A minibinder for a bacterial type I restriction-modification specificity protein

The target was a bacterial type I restriction modification DNA specificity domain-containing protein.

Target sequence: MTYSYFKDDNGNEYPKWTTKKLGEIATFSKGKGISKSDITENGEFECIRYGELYTYYGEVIDEIKSRTNSKYENLVFSEANDVIIPASGETQIDIAKASCVIKSGVALGSDLNIIKTENNGIFLSYYLNNKKKKDIANLAQGISVVHLYSSQLALLDIDLPCIEEQTKIANFLMVIDEKINHCQSQIANTGVWKKGLLQQMFI

Starting binder: NLKEELREKIEEFEELSEKYKKEMKDKAFELIEDNGNKITFKEVEEEIDEELDEKMEEMGELLEEIKALYEELKQ

Co-folded model of the target and the binder:
């Protein structure tokens, strides 16, 4: 596999990408608690459950949809730049979905792998989802409930540019998503009526 | 009927937007990986912006259809 060098605006090459195991550049932990019944609109803590990664969130999580009243001592909280990926799910392809949490202090539910790195977490989430999605899906095991373990993730080969190039690629990809999300937000601005209309049509 | 047509158009728009997000990111990684051309980041941005503008125009037309159907349904 060949990876191109992204050139800066002056035409200078960035250093060559290097291949490393994900476990060489990251440490792993797991989220804790937070069942569906623990979700409440007026909860003290913002939180993320694993299913939200493949229903609500993209590669960058900045606005948190859910809250919980679970006790502080029963929770694990994000640090900005944490990359999360489901530890369990219904299909191999759905479980292969990484997101970078750019906000600290978000409670991370059980069935989330937490990947902590000195590299750019936004770059890593885009890279995993766009270059390694099939490889991650192939790691996932099970029939009725699919599992993805950190020991499997740790062995994944990652092609890494320098941190400056990581940041430039991440920002570039975010602009693409932002432009398309802006179009989607126009439907979201009418989304309360849309949701109500769709529910009425199904009932 | 108008309700069903509106629902189908909204679903079409949502599917198209997700498809285009994927396609544009795939294209961006492809351009980043193609060092045989020895292009700058600014040149990659320009090429991506052109293609994205075309896709955004198509999505915009569909959005206007959705808005028109919604306004007709309200009357």
């Amino acid at each position: 596999m060949t990876y191109s060098y992204f050139k800066d605006d002056n035409g200078n090459e960035y250093p060559k990408w290097t291949t490393k195991k994900l476990g060489e550049i990251a440490t792993f932990s797991k989220g804790k608690g937070i069942s569906k019944s623990d979700i409440t609109e007026n909860g003290e803590f913002e939180c993320i459950r694993y299913g939200e990664l493949y229903t609500y969130y993209g590669e960058v999580i900045d606005e948190i949809k859910s809250r919980t009243n679970s006790k502080y001592e029963n929770l694990v909280f994000s640090e900005a730049n944490d990359v999360i990926i489901p530890a369990s799910g219904e299909t191999q392809i759905d479980i292969a979905k990484a997101s970078c949490v750019i906000k600290s202090g978000v409670a991370l539910g059980s069935d989330l792998n937490i990947i902590k790195t000195e590299n750019n977490g936004i770059f890593l989430s885009y890279y995993l989802n766009n270059k390694k999605k099939k490889d991650i899906a192939n790691l996932a095991q099970g029939i009725s409930v699919v599992h993805l373990y950190s020991s499997q993730l740790a062995l994944l080969d990652i092609d890494l540019p320098c941190i400056e190039e990581q940041t430039k690629i991440a920002n570039f990809l975010m602009v693409i998503d932002e432009k398309i999300n802006h179009c989607q937000s126009q439907i979201a601005n009418t989304g309360v009526w849309k949701k109500g209309l769709l529910q009425q049509m199904f009932i | 009927n108008l309700k069903e047509e509106l629902r189908e158009k909204i679903e079409e728009f949502e599917e198209l937007s997700e498809k285009y997000k994927k396609e544009m990111k795939d294209k961006a990684f492809e351009l980043i990986e193609d060092n045989g051309n020895k292009i700058t980041f600014k040149e990659v941005e320009e090429e991506i912006d052109e293609e994205l503008d075309e896709k955004m125009e198509e999505m915009g037309e569909l959005l206007e259809e959705i808005k028109a159907l919604y306004e007709e349904l309200k009357q």

All structures and binding effects here are predictions, obtained by scoring computer-modelled interfaces rather than by measurement.

The first step, F13→L in the binder's first helix, gave a poorer predicted binder. The phenylalanine had lain across the target's C183, Q184 and I187, whereas leucine kept only I187, and the pose shifted. The broad ring probably covered this patch better than a smaller, branched side chain could.

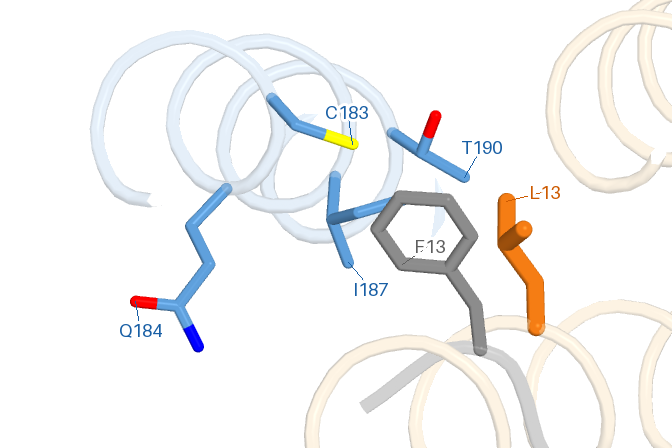
F13→L beside the target's C183, Q184 and I187, with the old side chain gray, the new one orange and target residues blue. Here and below, any dashes link polar atoms that lie close in one sampled model; the text counts only contacts that most of the models share.

K21→H, further along that helix, was inferior by the score. Lysine had rested against the target's I180 and hydrogen-bonded to N181. Histidine kept I180 but bonded to Q184 instead, while the binder's F13 lost C183 and Q184. The shorter ring may have disturbed its neighbours' fit.

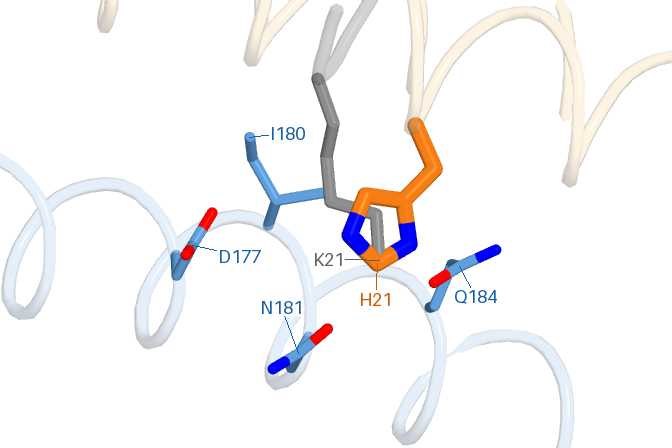
K21→H with the target's I180, N181 and Q184.

I10→Y left the score about level. Isoleucine had only grazed the target's W193, while tyrosine settled against both W193 and I187. The added aromatic contact brought no evident benefit.

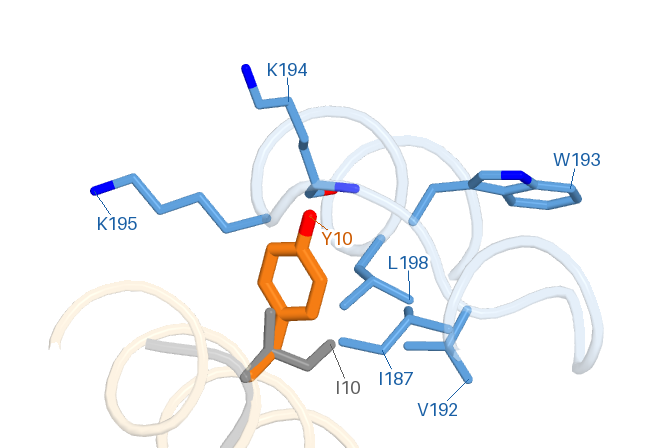
I10→Y near the target's I187 and W193.

With D34→F, predicted binding was essentially unchanged. The aspartate at this end of the first helix had brushed the target's S4, and phenylalanine found no lasting partner, suggesting a position outside the working interface.

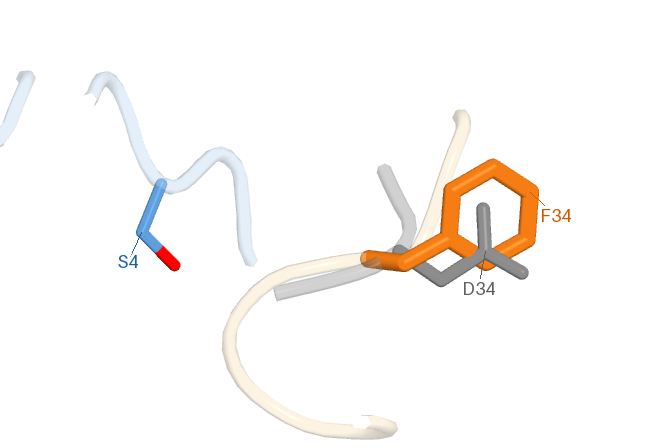
D34→F and the target's S4.

I10→V also scored much like the baseline, still the starting design. Valine leaned on the target's W193, which isoleucine had scarcely reached. Since neither a larger nor a smaller residue mattered, position 10 appeared tolerant.

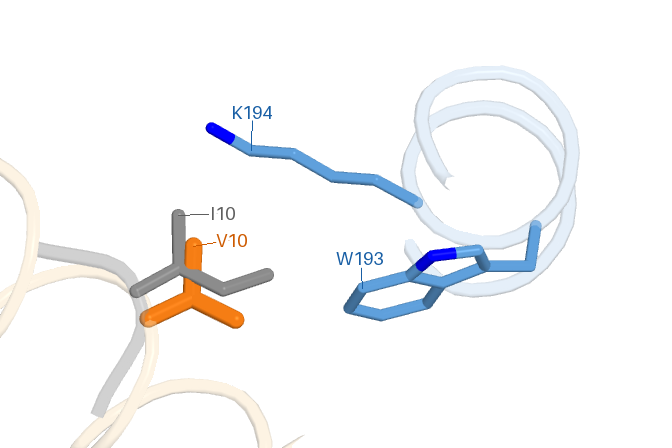
I10→V beside the target's W193 and K194.

The next step paired K3→V with I66→M in the second helix and produced a poorer predicted binder. Valine kept lysine's contact with the target's M201, and methionine traded a faint touch on I187 for one on T190. Elsewhere, the binder's F13, F41 and M56 each lost a contact. Neither swap could be blamed individually.

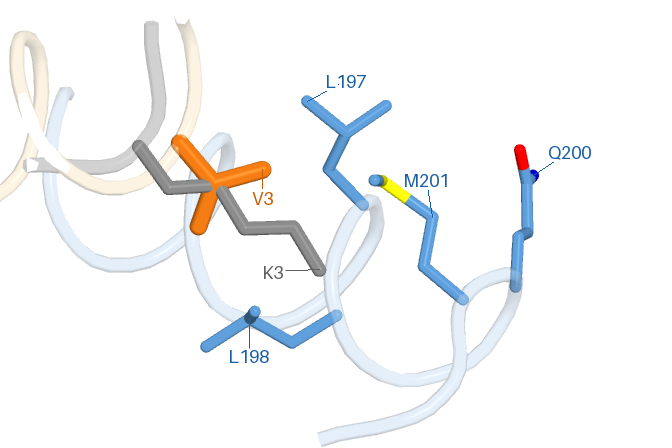
K3→V with the target's L197, L198 and M201.

S17→G, in the middle of the first helix, was far superior by the score and became the baseline. Serine had touched and hydrogen-bonded to the target's Q184; glycine only skimmed it and I180. However, the binder's E14 gained a backbone hydrogen bond with Q184, and its K21 reached the target's D177. Glycine usually costs helix stability, but removing the side chain may have let the two helical surfaces sit more snugly.

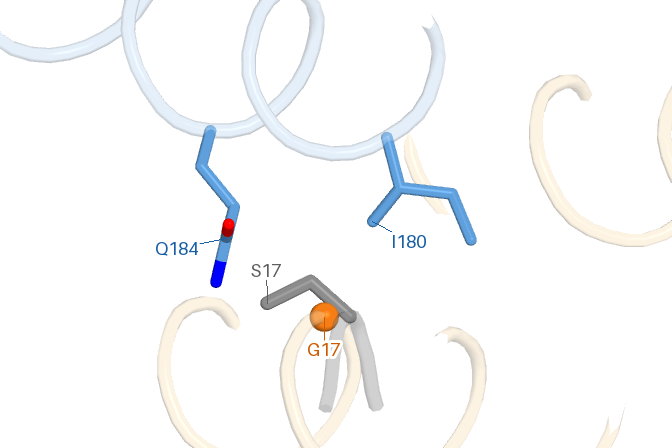
S17→G opposite the target's I180 and Q184.

K25→H, two turns further on, made a better predicted binder and was carried forward too. Lysine's salt bridges with the target's E59 and D177 disappeared, but histidine hydrogen-bonded to D177 and still nestled against Y126 and L173. The binder's D26 also gained a hydrogen bond to the target's N130. A compact polar ring plausibly suited this partly greasy, partly acidic site.

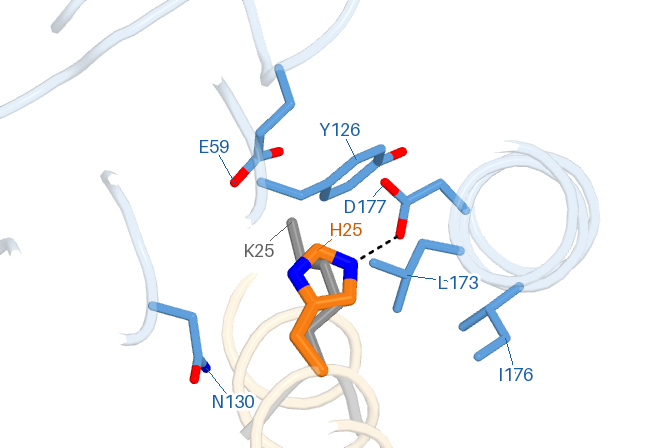
K25→H among the target's E59, Y126, L173 and D177.

E45→Q, in the second helix, made no real difference to the score. Both side chains lay against the target's F172, so the contact probably depended on their shared shape rather than on charge.

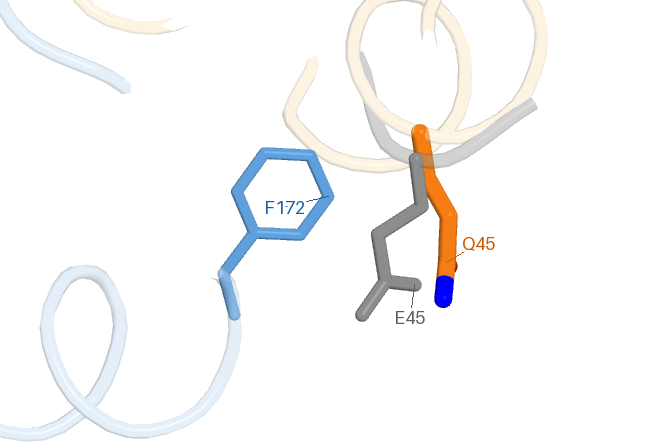
E45→Q against the target's F172.

Predicted binding held steady with I10→T. In this baseline isoleucine only grazed the target's I187, while threonine met both I187 and W193. Even a small polar residue was accommodated here.

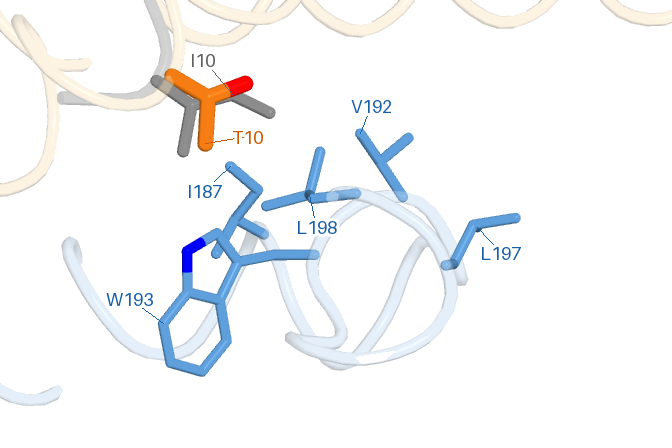
I10→T with the target's I187 and W193.

Together, K21→I and F41→M were far inferior by the score. Isoleucine lost lysine's contact with the target's D177 and hydrogen bond to N181, meeting I180, C183, Q184 and I187 instead. In the second helix, methionine kept the target's F6 and F172 but lost K168, I169 and a backbone bond with K7. Either the missing polar anchor or the missing ring could have contributed.

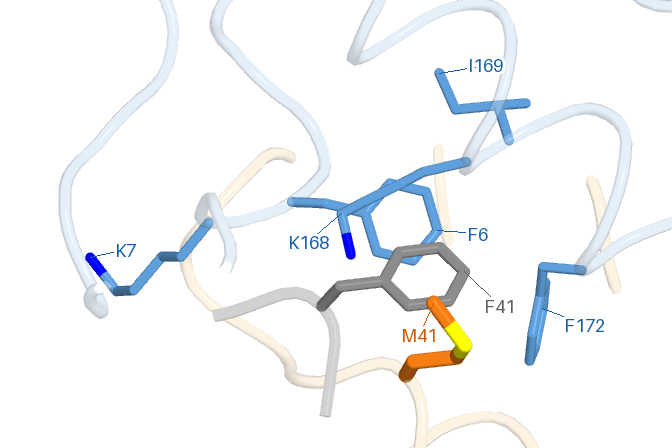
F41→M among the target's F6, K168, I169 and F172.

Y70→W, late in the second helix, was neither superior nor inferior by the score. Tryptophan lay against the target's V192 and L197, where tyrosine had just brushed L197. The binder's L6 lost its own contact with L197, perhaps offsetting the gain.

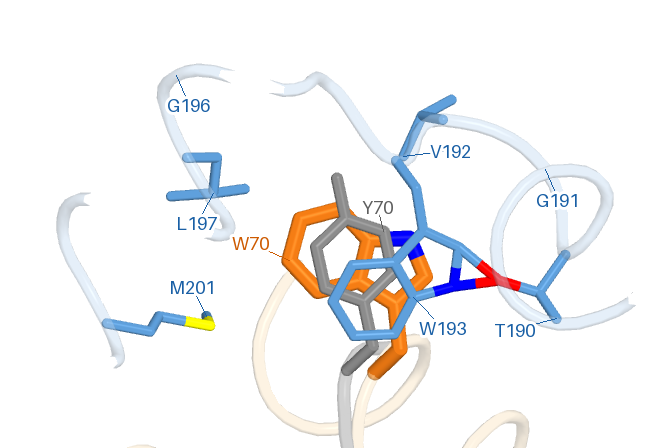
Y70→W near the target's V192 and L197.

N37→D, in the loop between the binder's helices, gave a comparable predicted binder. Asparagine's backbone hydrogen bond with the target's K7 vanished, as did those from the binder's I39 and F41, and aspartate held no consistent contact. These bonds apparently counted for little.

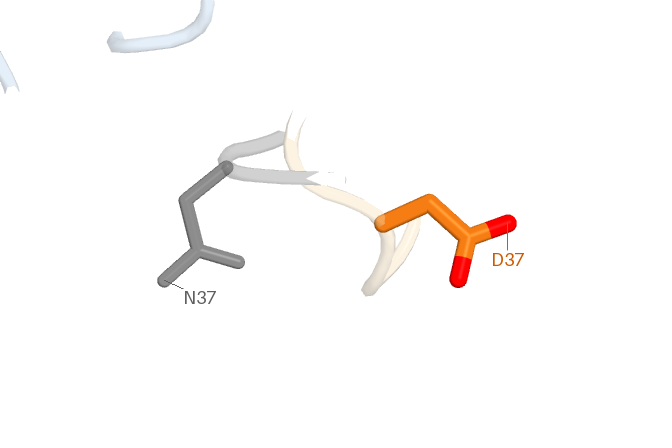
N37→D, with the old binder laid onto the new pose and no target residue close enough to draw.

Combining N37→E and I39→Q likewise left the score near the baseline. Both positions lost their backbone bonds with the target's K7; glutamate found no regular partner and glutamine only grazed K7. Again the loop seemed forgiving.

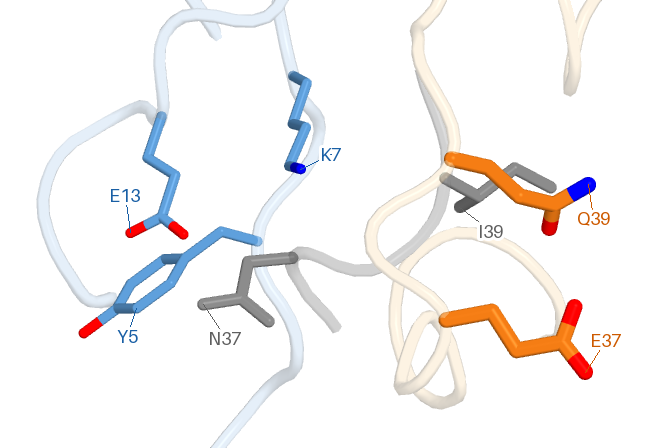
N37→E and I39→Q with the target's Y5, K7 and E13.

K74→H, at the binder's C-terminal end, was neutral by the score. Neither residue engaged the target consistently, so there was probably little to gain or lose.

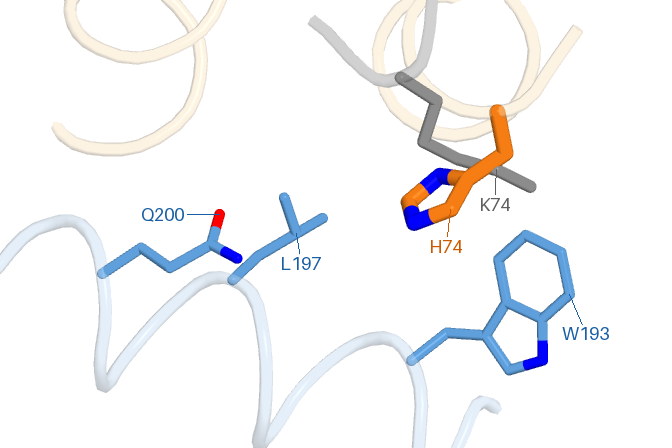
K74→H with the target's W193, L197 and Q200.

H25→Y yielded a much poorer predicted binder. Tyrosine kept histidine's hydrogen bond to the target's D177 and its contact with Y126, but exchanged L173 for N130. The binder's D26 lost its bond to N130, and its K21 lost D177. The site had accepted flexible lysine and favored compact histidine, so the longer rigid ring may have crowded its neighbours.

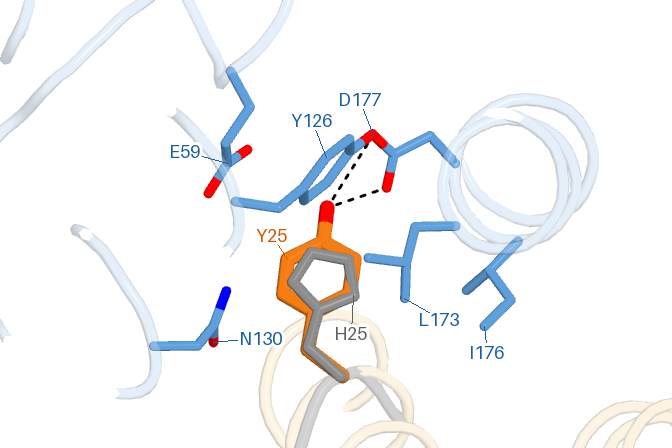
H25→Y among the target's Y126, N130, L173 and D177.

The pair L6→H and E14→F, both in the first helix, was superior by the score and became the baseline. Leucine had touched the target's L197; histidine lay against V192 and W193 and hydrogen-bonded to W193. Phenylalanine retained glutamate's backbone bond with Q184 and added contacts with Q184, I187, M201 and F202. Covering this largely hydrophobic surface plausibly helped, although the two swaps were never tested separately.

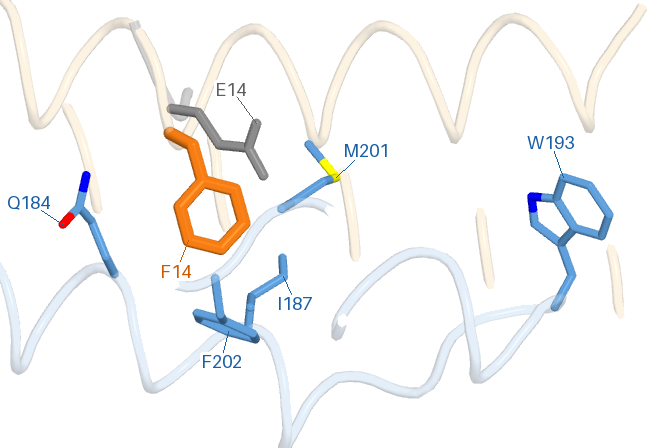
E14→F with the target's Q184, I187, M201 and F202.

I32→F with K74→Q gave an equivalent predicted binder. Near the end of the first helix, phenylalanine kept isoleucine's backbone bonding with the target's S4 and its contacts with F6 and I169, while exchanging W17 for F172. That looked like an even hydrophobic trade. Glutamine, like lysine, stayed clear of the target.

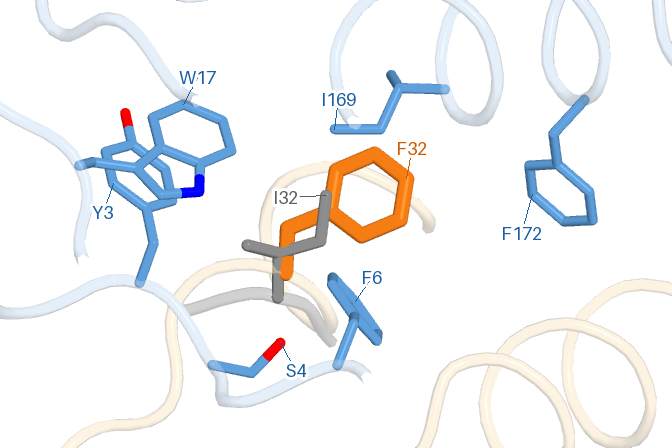
I32→F among the target's S4, F6, W17, I169 and F172.

The best design overall carried L6→H, E14→F, S17→G and K25→H. It was a far better predicted binder than the start, and its interface was modelled with confidence.

Final binder: NLKEEHREKIEEFFELGEKYKKEMHDKAFELIEDNGNKITFKEVEEEIDEELDEKMEEMGELLEEIKALYEELKQ

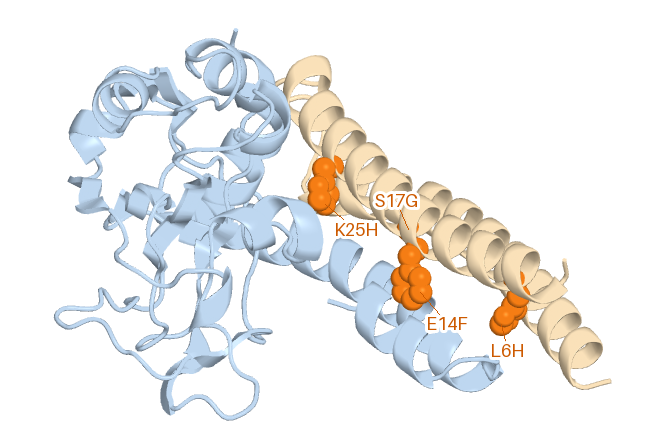
The final complex, with the target pale blue, the binder pale orange and side chains that differ from the start as orange spheres.

The predictions favor a binder whose two helices cover the target's helical surface from K168 to T190 with hydrophobic side chains. On the first helix, that means phenylalanine at 13 against the target's C183, Q184 and I187, glycine at 17 opposite Q184, lysine at 21 reaching D177 and N181, and histidine at 25 beside Y126 and D177. Histidine at 6 and phenylalanine at 14, supported only as a pair, extend the interface to the target's W193, M201 and F202.

The binder's F29, I32, F41, V44, I48, L52, M59 and L63 supply much of the remaining hydrophobic contact, though most were never varied. Positions 10, 34, 37, 39, 45, 70 and 74 tolerated the swaps tried, and extra contacts alone did not guarantee better predicted binding. The predictions argue against leucine at 13, histidine at 21 and especially tyrosine at 25, and against combining valine at 3 with methionine at 66, or isoleucine at 21 with methionine at 41.